Biochemist: The target is a DCN1-like protein.

Target sequence: MEKLKALLPRLEQELKDTAKFKDFYQFTFTFAKNPGQKGLDLEMAVAYWKLVLSGRFKFLDLWNTFLLEHHKRSIPRDTWNLLLDFGNTIADDMSNYDEEGAWPVLIDDFVEYARPVVTGGKRRNF

Starting minibinder: PSPEERRRLRAEFNELFRRARVVMFRLVRAIESGRASDEEIRRIYRELMELHRRGRDAYNRMHQ

Here is the predicted structure of the unmutated complex.
């Protein structure tokens, strides 16, 4: 992964426009999924996330680990799309996560999985 | 687009998808091996991005 960050400064340059990056990111799901399937295969999703979200999503490695442990074979479109928004807004300790918000269930599950790791074992309570 | 044109564009999009999948796994292997040069990795990356651009174009024409 560190080699990808070092070798892809051009990707960061070409896609620094936030609207252009979001458009490219969302289309990647449509292009990368198998025809006739609703979701994107986990192997392909992980590969593309490593390529396009390296340096943009601080929990990328933990997210990929969670998915592999959770045995998700297929990533839904809303999860793919909203992961970018989640990554752009979530605090380092996940203190600003709204469990009552309109997040996909898989992202809710990830936050529950990740909170003990990112806070040193303390759960967030309101 | 006409039904025949839409079918042709869909076939093109599907072919671009198949090629891009192969190129993506080649890119990952090249990076993970540690033996590929920076120039080779950049070349594979650009091939992948061109396939994405062509896929976008075919997709947009299919839905125009």
């Amino acid at each position: 992964m560190e080699k990808l960050k070092a070798l892809l400064p051009r990707l960061e340059q070409e896609l620094k426009d936030t609207a252009k990056f979001k458009d490219f990111y969302q289309f990647t799901f449509t292009f990368a999924k198998n025809p006739g399937q609703k979701g994107l295969d986990l192997e392909m999703a992980v590969a593309y996330w490593k390529l396009v979200l390296s340096g943009r999503f601080k929990f990328l490695d933990l997210w990929n680990t969670f998915l592999l442990e959770h045995h998700k074979r297929s990533i839904p479109r809303d999860t793919w799309n909203l992961l970018l928004d989640f990554g752009n807004t979530i605090a380092d300790d996940m203190s600003n996560y709204d469990e009552e918000g309109a997040w996909p269930v898989l992202i809710d599950d990830f936050v529950e999985y990740a909170r003990p790791v990112v806070t040193g074992g303390k759960r967030r309570n309101f | 687009p006409s039904p025949e044109e839409r079918r042709r564009l869909r076939a093109e999009f599907n072919e671009l998808f198949r090629r891009a999948r192969v190129v993506m796994f080649r890119l990952v292997r090249a990076i993970e091996s540690g033996r590929a040069s920076d120039e080779e990795i950049r070349r594979i990356y650009r091939e992948l991005m061109e396939l994405h651009r062509r896929g976008r174009d075919a997709y947009n024409r299919m839905h125009q």

All the structures and binding effects we discuss are computed predictions rather than laboratory measurements.

The first step is p.Arg42Ile, in the binder's second helix. How does predicted affinity change?

Structural biologist: Binder Arg42 sits near another positive charge, the target's Arg10. With the swap, predicted affinity rises. Ile42 rests against target Leu7 and Leu11, so the gain probably comes from trading repulsion for hydrophobic packing. Elsewhere, binder Glu32 gains a salt bridge to target Lys50. This becomes the incumbent, the best design so far and the base for the next swap.

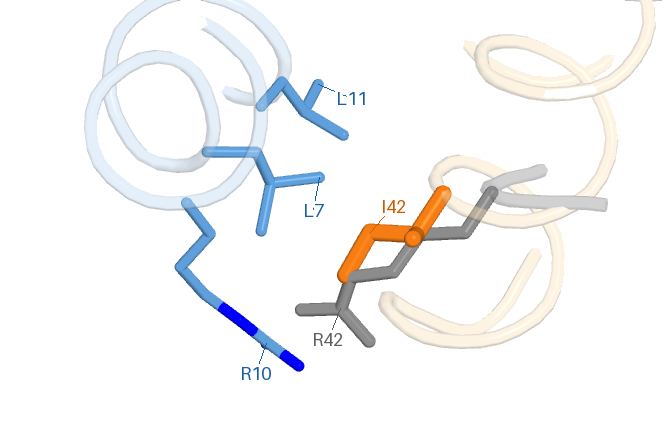
The p.Arg42Ile swap, with the old side chain gray, the new one orange, and target Leu7, Arg10 and Leu11 blue. Each close-up shows one of several predicted models, with close polar atoms joined by dashes; the text follows the consensus of the predictions, so the two can differ.

Biochemist: In the same helix, is predicted binding increased, decreased or unchanged by p.Gly55Leu?

Structural biologist: Gly55 only grazes target Phe27 and Phe31. Predicted binding is sharply decreased. The variant cannot be placed reliably on the target, so its contacts are unknown. Possibly leucine finds no room beside those rings. Glycine stays.

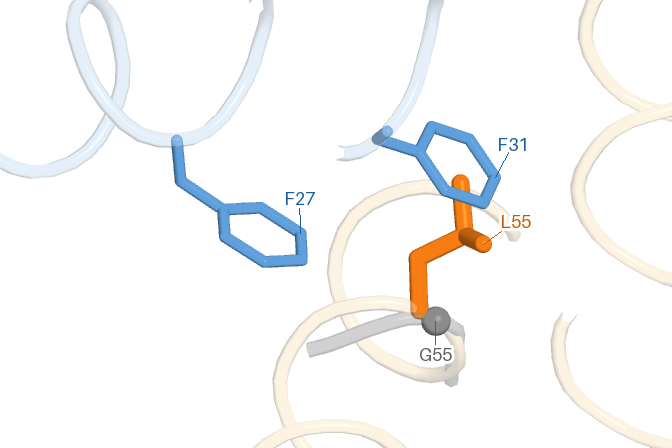
The p.Gly55Leu variant laid onto the earlier design's pose, beside target Phe27 and Phe31.

Biochemist: Does p.Tyr59Ile make the binder stick better?

Structural biologist: Tyr59, late in the second helix, lies against target Phe27 and Thr30. No, modelled binding is far worse. Ile59 keeps only Phe27, and binder Phe17 loses target Phe31. These changes alone may not explain so large a drop. The incumbent keeps tyrosine.

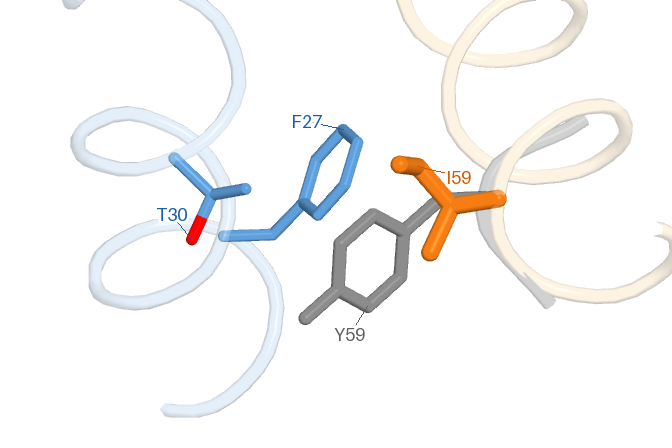
The p.Tyr59Ile swap with target Phe27 and Thr30.

Biochemist: True or false: p.Met24Ala, in the first helix, strengthens binding.

Structural biologist: Binder Met24 touches target Met44, Ala47, Tyr48 and Leu51. True, predicted binding improves. Ala24 touches only Tyr48, but binder Val28, Tyr45 and Leu48 gain contacts with target Ala47, Leu8 and Tyr48, respectively. A smaller side chain may let both helices settle more snugly. The swap joins p.Arg42Ile in the incumbent.

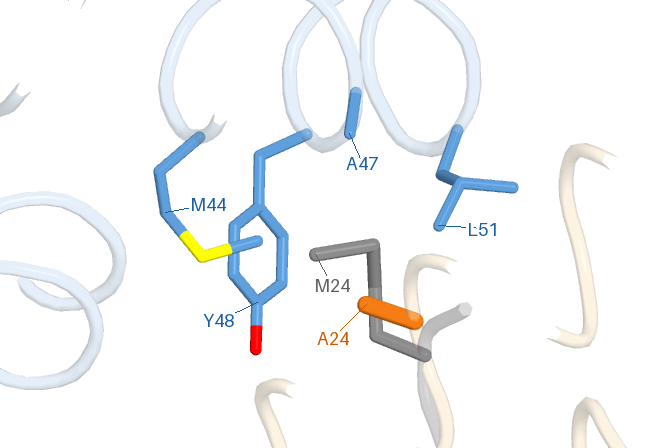
The p.Met24Ala swap with target Met44, Ala47, Tyr48 and Leu51.

Biochemist: What happens to predicted affinity with p.Phe13Leu?

Structural biologist: Phe13, in the first helix, leans on target Phe31. Predicted affinity falls. Leu13 makes no lasting contact, and binder Phe17 shifts from the target's loop residues Ala32, Lys33 and Asn34 toward Thr30. Leucine probably lacks the reach and flat face of an aromatic ring, so Phe13 stays.

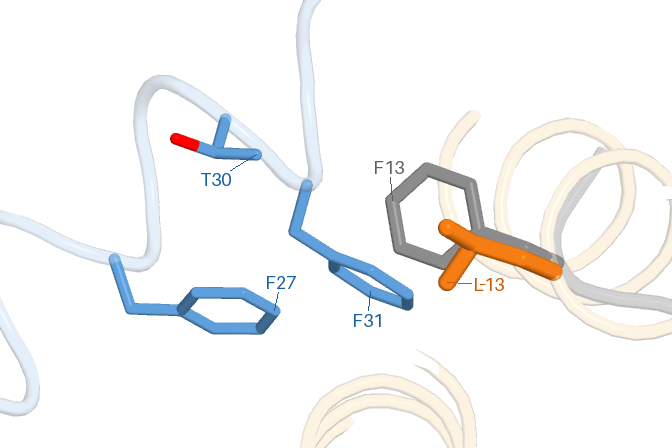
The p.Phe13Leu swap near target Phe27, Thr30 and Phe31.

Biochemist: How would you classify the effect of p.His52Phe on binding?

Structural biologist: His52, in the second helix, sits among target Phe24, Phe27 and Phe31. Predicted binding is essentially unchanged. Phe52 meets target Phe24, Thr28, Phe31 and Tyr48, suggesting that this aromatic patch accepts either ring. The incumbent retains histidine.

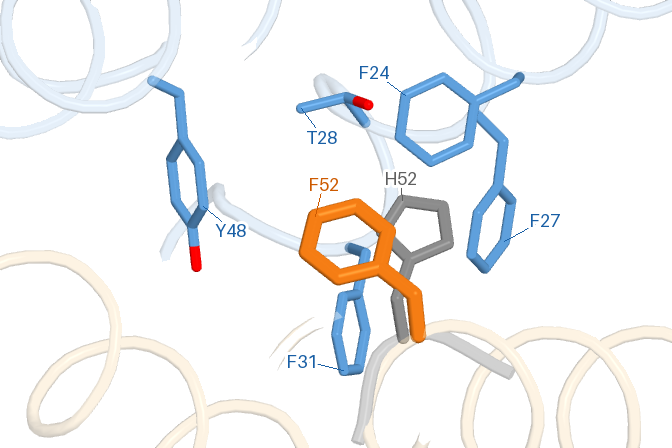
The p.His52Phe swap among target Phe24, Phe27, Thr28, Phe31 and Tyr48.

Biochemist: Would the binder hold on better with p.Ile44Leu?

Structural biologist: Ile44, in the second helix, has no persistent contact with the target. No, modelled binding stays roughly where it was. Leucine finds no partner either, which may be why the swap matters little, although binder Tyr45 loses its packing against target Glu12. Ile44 remains.

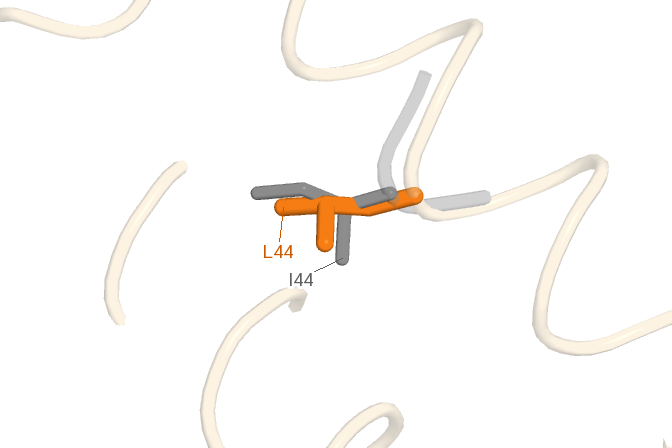
The p.Ile44Leu swap, with no target residue close enough to draw.

Biochemist: True or false: p.Asn14Tyr tightens binding.

Structural biologist: Asn14, in the first helix, just brushes Pro35 in the target's loop. False; predicted binding is essentially unchanged. Tyrosine lies against that proline, while binder Tyr45 loses target Leu8 and Glu12. The new contact brings no evident net benefit, and the swap is dropped.

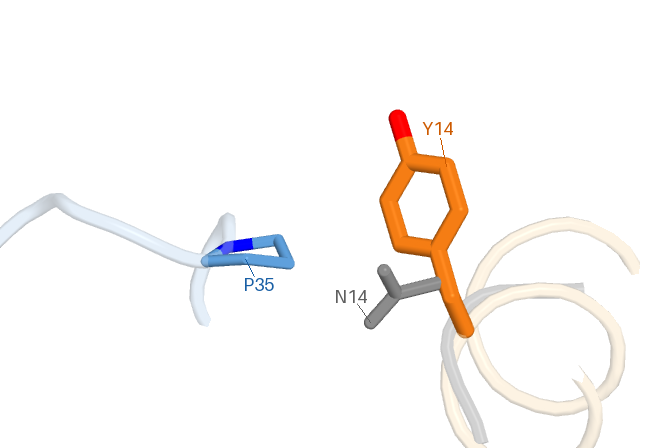
The p.Asn14Tyr swap beside target Pro35.

Biochemist: Describe the change in predicted affinity from p.Phe17Gly.

Structural biologist: Phe17, in the first helix, covers target Phe31 and the loop from Ala32 to Pro35. Predicted affinity rises. Gly17 hardly reaches Phe31, but binder Arg21 now packs against target Ala32 and hydrogen-bonds to its backbone, and binder Phe13 gains target Phe27. Glycine usually costs helix stability, but removing the ring may let its neighbours fit better. The incumbent takes this swap alongside p.Arg42Ile + p.Met24Ala.

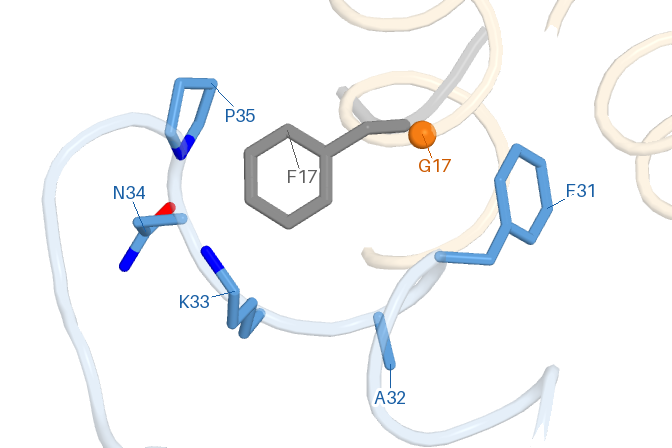
The p.Phe17Gly swap with target Phe31, Ala32, Lys33, Asn34 and Pro35.

Biochemist: Is binding increased, decreased or unchanged with p.Asn14Asp?

Structural biologist: In the new incumbent, Asn14 rests on target Pro35. Binding is predicted to be about unchanged. Aspartate is similar in size and keeps that contact, and proline offers its charge no partner. The incumbent stands.

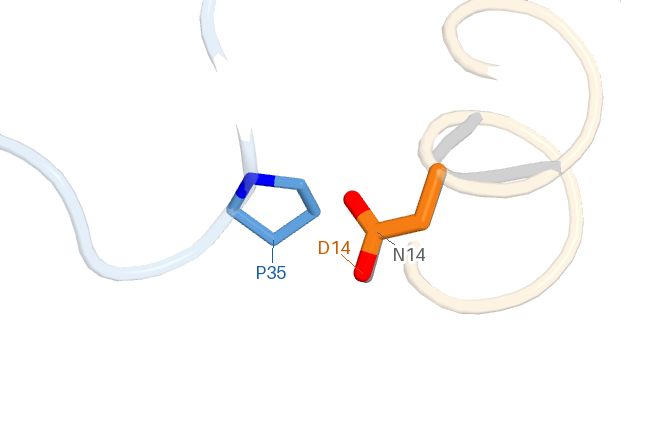
The p.Asn14Asp swap next to target Pro35.

Biochemist: Does p.Val28Leu improve the binder's grip?

Structural biologist: Val28, in the first helix, contacts target Ala47 and Leu51. No, computed binding stays about level. Leucine keeps both and also reaches target Lys50. Valine apparently covers this hydrophobic spot well enough, and it stays.

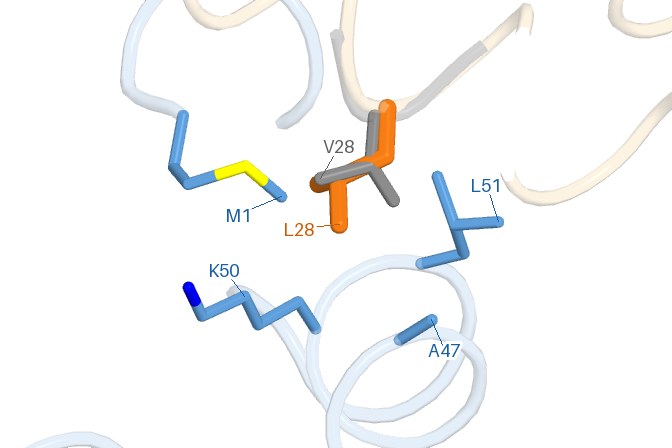
The p.Val28Leu swap with target Met1, Ala47, Lys50 and Leu51.

Biochemist: True or false: p.Ala20Phe gives stronger binding.

Structural biologist: Ala20, in the first helix, sits against target Phe31. False; predicted binding gets weaker. Phe20 touches target Thr28, Phe31, Ala32 and Tyr48, but that tyrosine loses its packing with binder Leu48 and its hydrogen bond to binder His52. The ring seems to intrude where the second helix already fits. Alanine is kept.

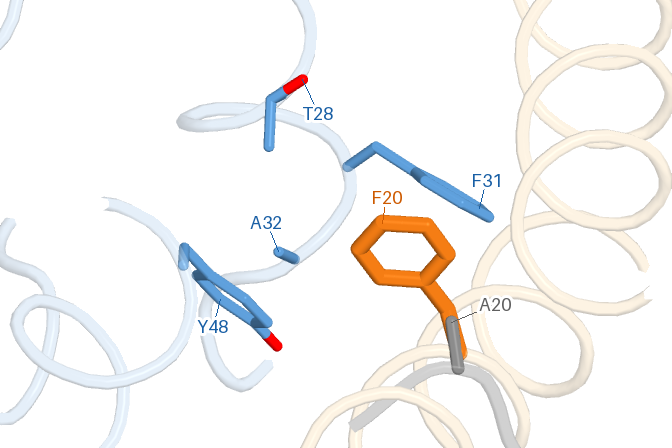
The p.Ala20Phe swap among target Thr28, Phe31, Ala32 and Tyr48.

Biochemist: How does predicted affinity respond to p.Ser37Tyr?

Structural biologist: Ser37, in the loop between the binder's helices, skims target Lys3. Predicted affinity holds steady. Tyrosine makes the same glancing contact, so its bulk appears to go unused. The swap is not carried forward.

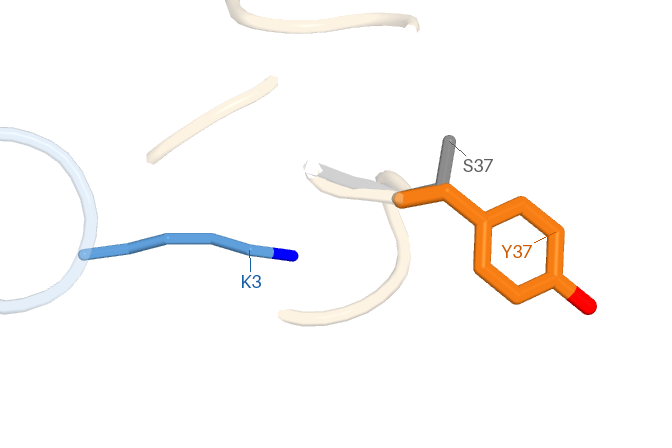
The p.Ser37Tyr swap near target Lys3.

Biochemist: Classify the effect of p.Tyr59Thr: increased, decreased or unchanged binding?

Structural biologist: Tyr59 still lies on target Phe27 and Thr30. Roughly unchanged, in the prediction. Threonine scarcely reaches Phe27, while binder His52 gains that residue and loses its hydrogen bond to target Tyr48. Losing the ring therefore cannot by itself explain the isoleucine result. The incumbent has changed since that step, and the contacts leave the difference unexplained. Tyr59 stays.

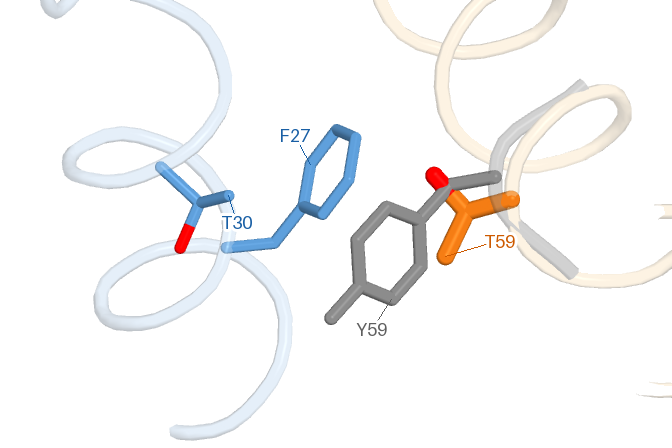
The p.Tyr59Thr swap beside target Phe27 and Thr30.

Biochemist: In your view, does p.Phe13Tyr help the binder stick?

Structural biologist: Phe13 now touches target Phe27, Thr30 and Phe31. No, expected binding remains much the same. Tyrosine packs against both rings and hydrogen-bonds to the backbone of Thr30 and Phe31. Taken with the leucine result, this suggests the ring is what matters, while the new bonds may only repay the cost of shedding water. Phenylalanine is retained.

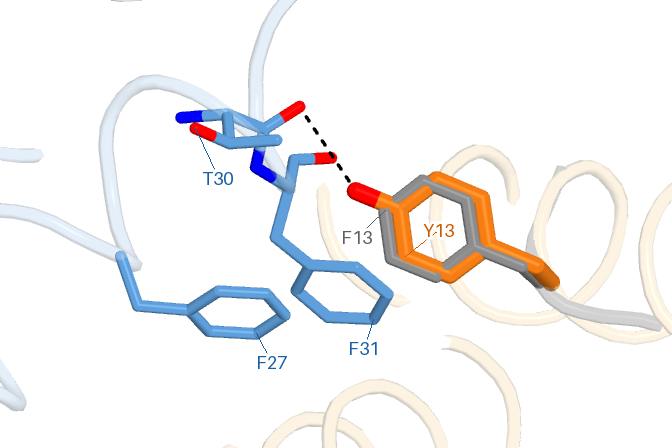
The p.Phe13Tyr swap with target Phe27, Thr30 and Phe31.

Biochemist: True or false: p.Ala36Glu strengthens binding.

Structural biologist: Ala36, in the binder's loop, hydrogen-bonds through its backbone to target Lys3. False; modelled binding hardly moves. Glutamate keeps that bond, which needs no particular side chain, and forms no salt bridge. The incumbent is unaltered.

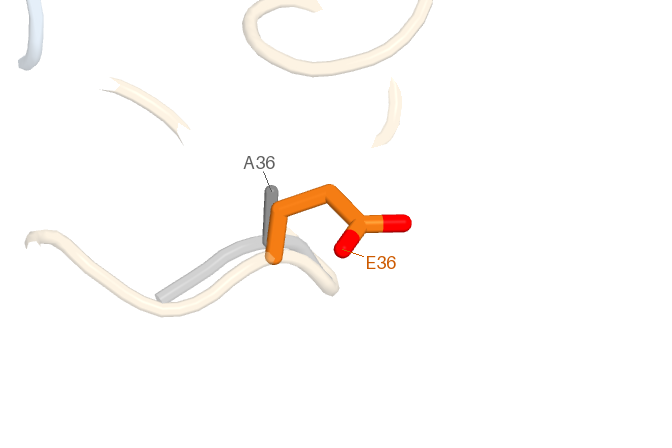
The p.Ala36Glu swap, with no target residue near enough to be drawn.

Biochemist: What does p.Asn14Phe do to predicted affinity?

Structural biologist: Asn14 again starts against target Pro35. Predicted affinity holds steady. Phenylalanine touches the same proline, as tyrosine and aspartate do, so this position seems indifferent to the chemistry tried. Asparagine stays.

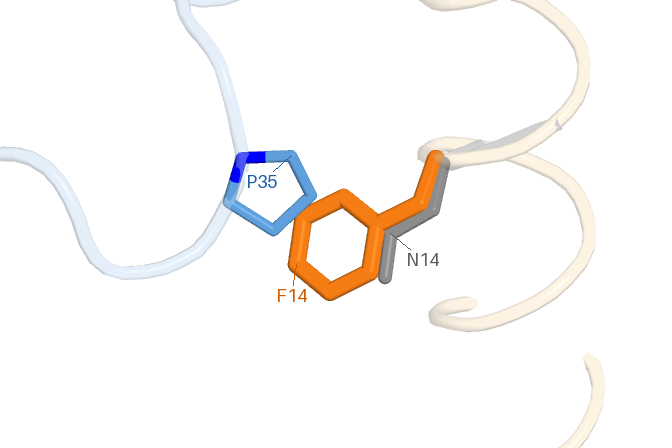
The p.Asn14Phe swap alongside target Pro35.

Biochemist: Does p.His52Tyr leave binding increased, decreased or unchanged?

Structural biologist: His52 nestles among target Phe24, Thr28, Phe31 and Tyr48, hydrogen-bonding to the last. Predicted binding is effectively unchanged. Tyr52 adds target Phe27 and hydrogen-bonds to Thr28 instead. Target Tyr48 gains a bond to the backbone of binder Ala20 but loses binder Leu48. The gains and losses plausibly cancel, and histidine stays.

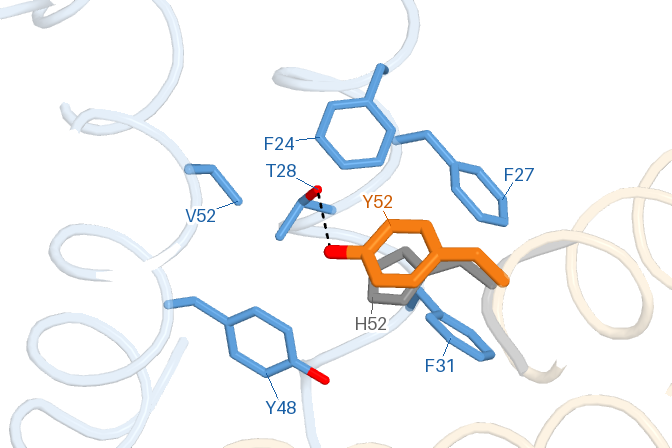
The p.His52Tyr swap among target Phe24, Phe27, Thr28, Phe31, Tyr48 and Val52.

Biochemist: Which design ranks best overall?

Structural biologist: The incumbent carrying p.Phe17Gly + p.Met24Ala + p.Arg42Ile. Its predicted binding is far better than the starting design's, and its interface is modelled with confidence.

Its sequence: PSPEERRRLRAEFNELGRRARVVAFRLVRAIESGRASDEEIIRIYRELMELHRRGRDAYNRMHQ

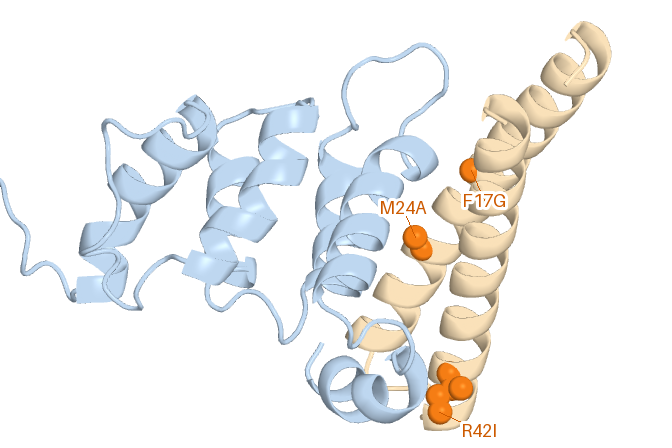
The whole final complex, with the target pale blue, the binder pale orange and side chains that differ from the start as orange spheres.

Biochemist: So what does this target want from a binder?

Structural biologist: The predictions favor a largely hydrophobic face on two helices. The target's aromatic patch, around Phe24, Phe27, Phe31 and Tyr48, takes rings at binder positions 13 and 52: phenylalanine or tyrosine at either, or histidine at 52. Aliphatic side chains suit its leucines, with binder Ile42 on Leu7 and Leu11, and valine or leucine at 28 on Leu51.

Small residues are favored at binder positions 17, 20 and 24, where glycine, alanine and alanine outrank larger side chains that touch more of the target. Polar contacts complete the modelled interface: binder Arg21 hydrogen-bonds to the target's loop, and binder Glu32, Asp38 and Arg56 pair with target Lys50, Lys3 and Asp23, though no swap tests these directly.

The predictions argue against bulk at binder positions 17, 20, 24 and 55, a positive charge at 42, leucine at 13 and, in the one background tried, isoleucine at 59. The swaps at 14, 36, 37 and 44 make little predicted difference. Above all, the predictions favor side chains that fit their own spot while leaving their neighbours room to pack.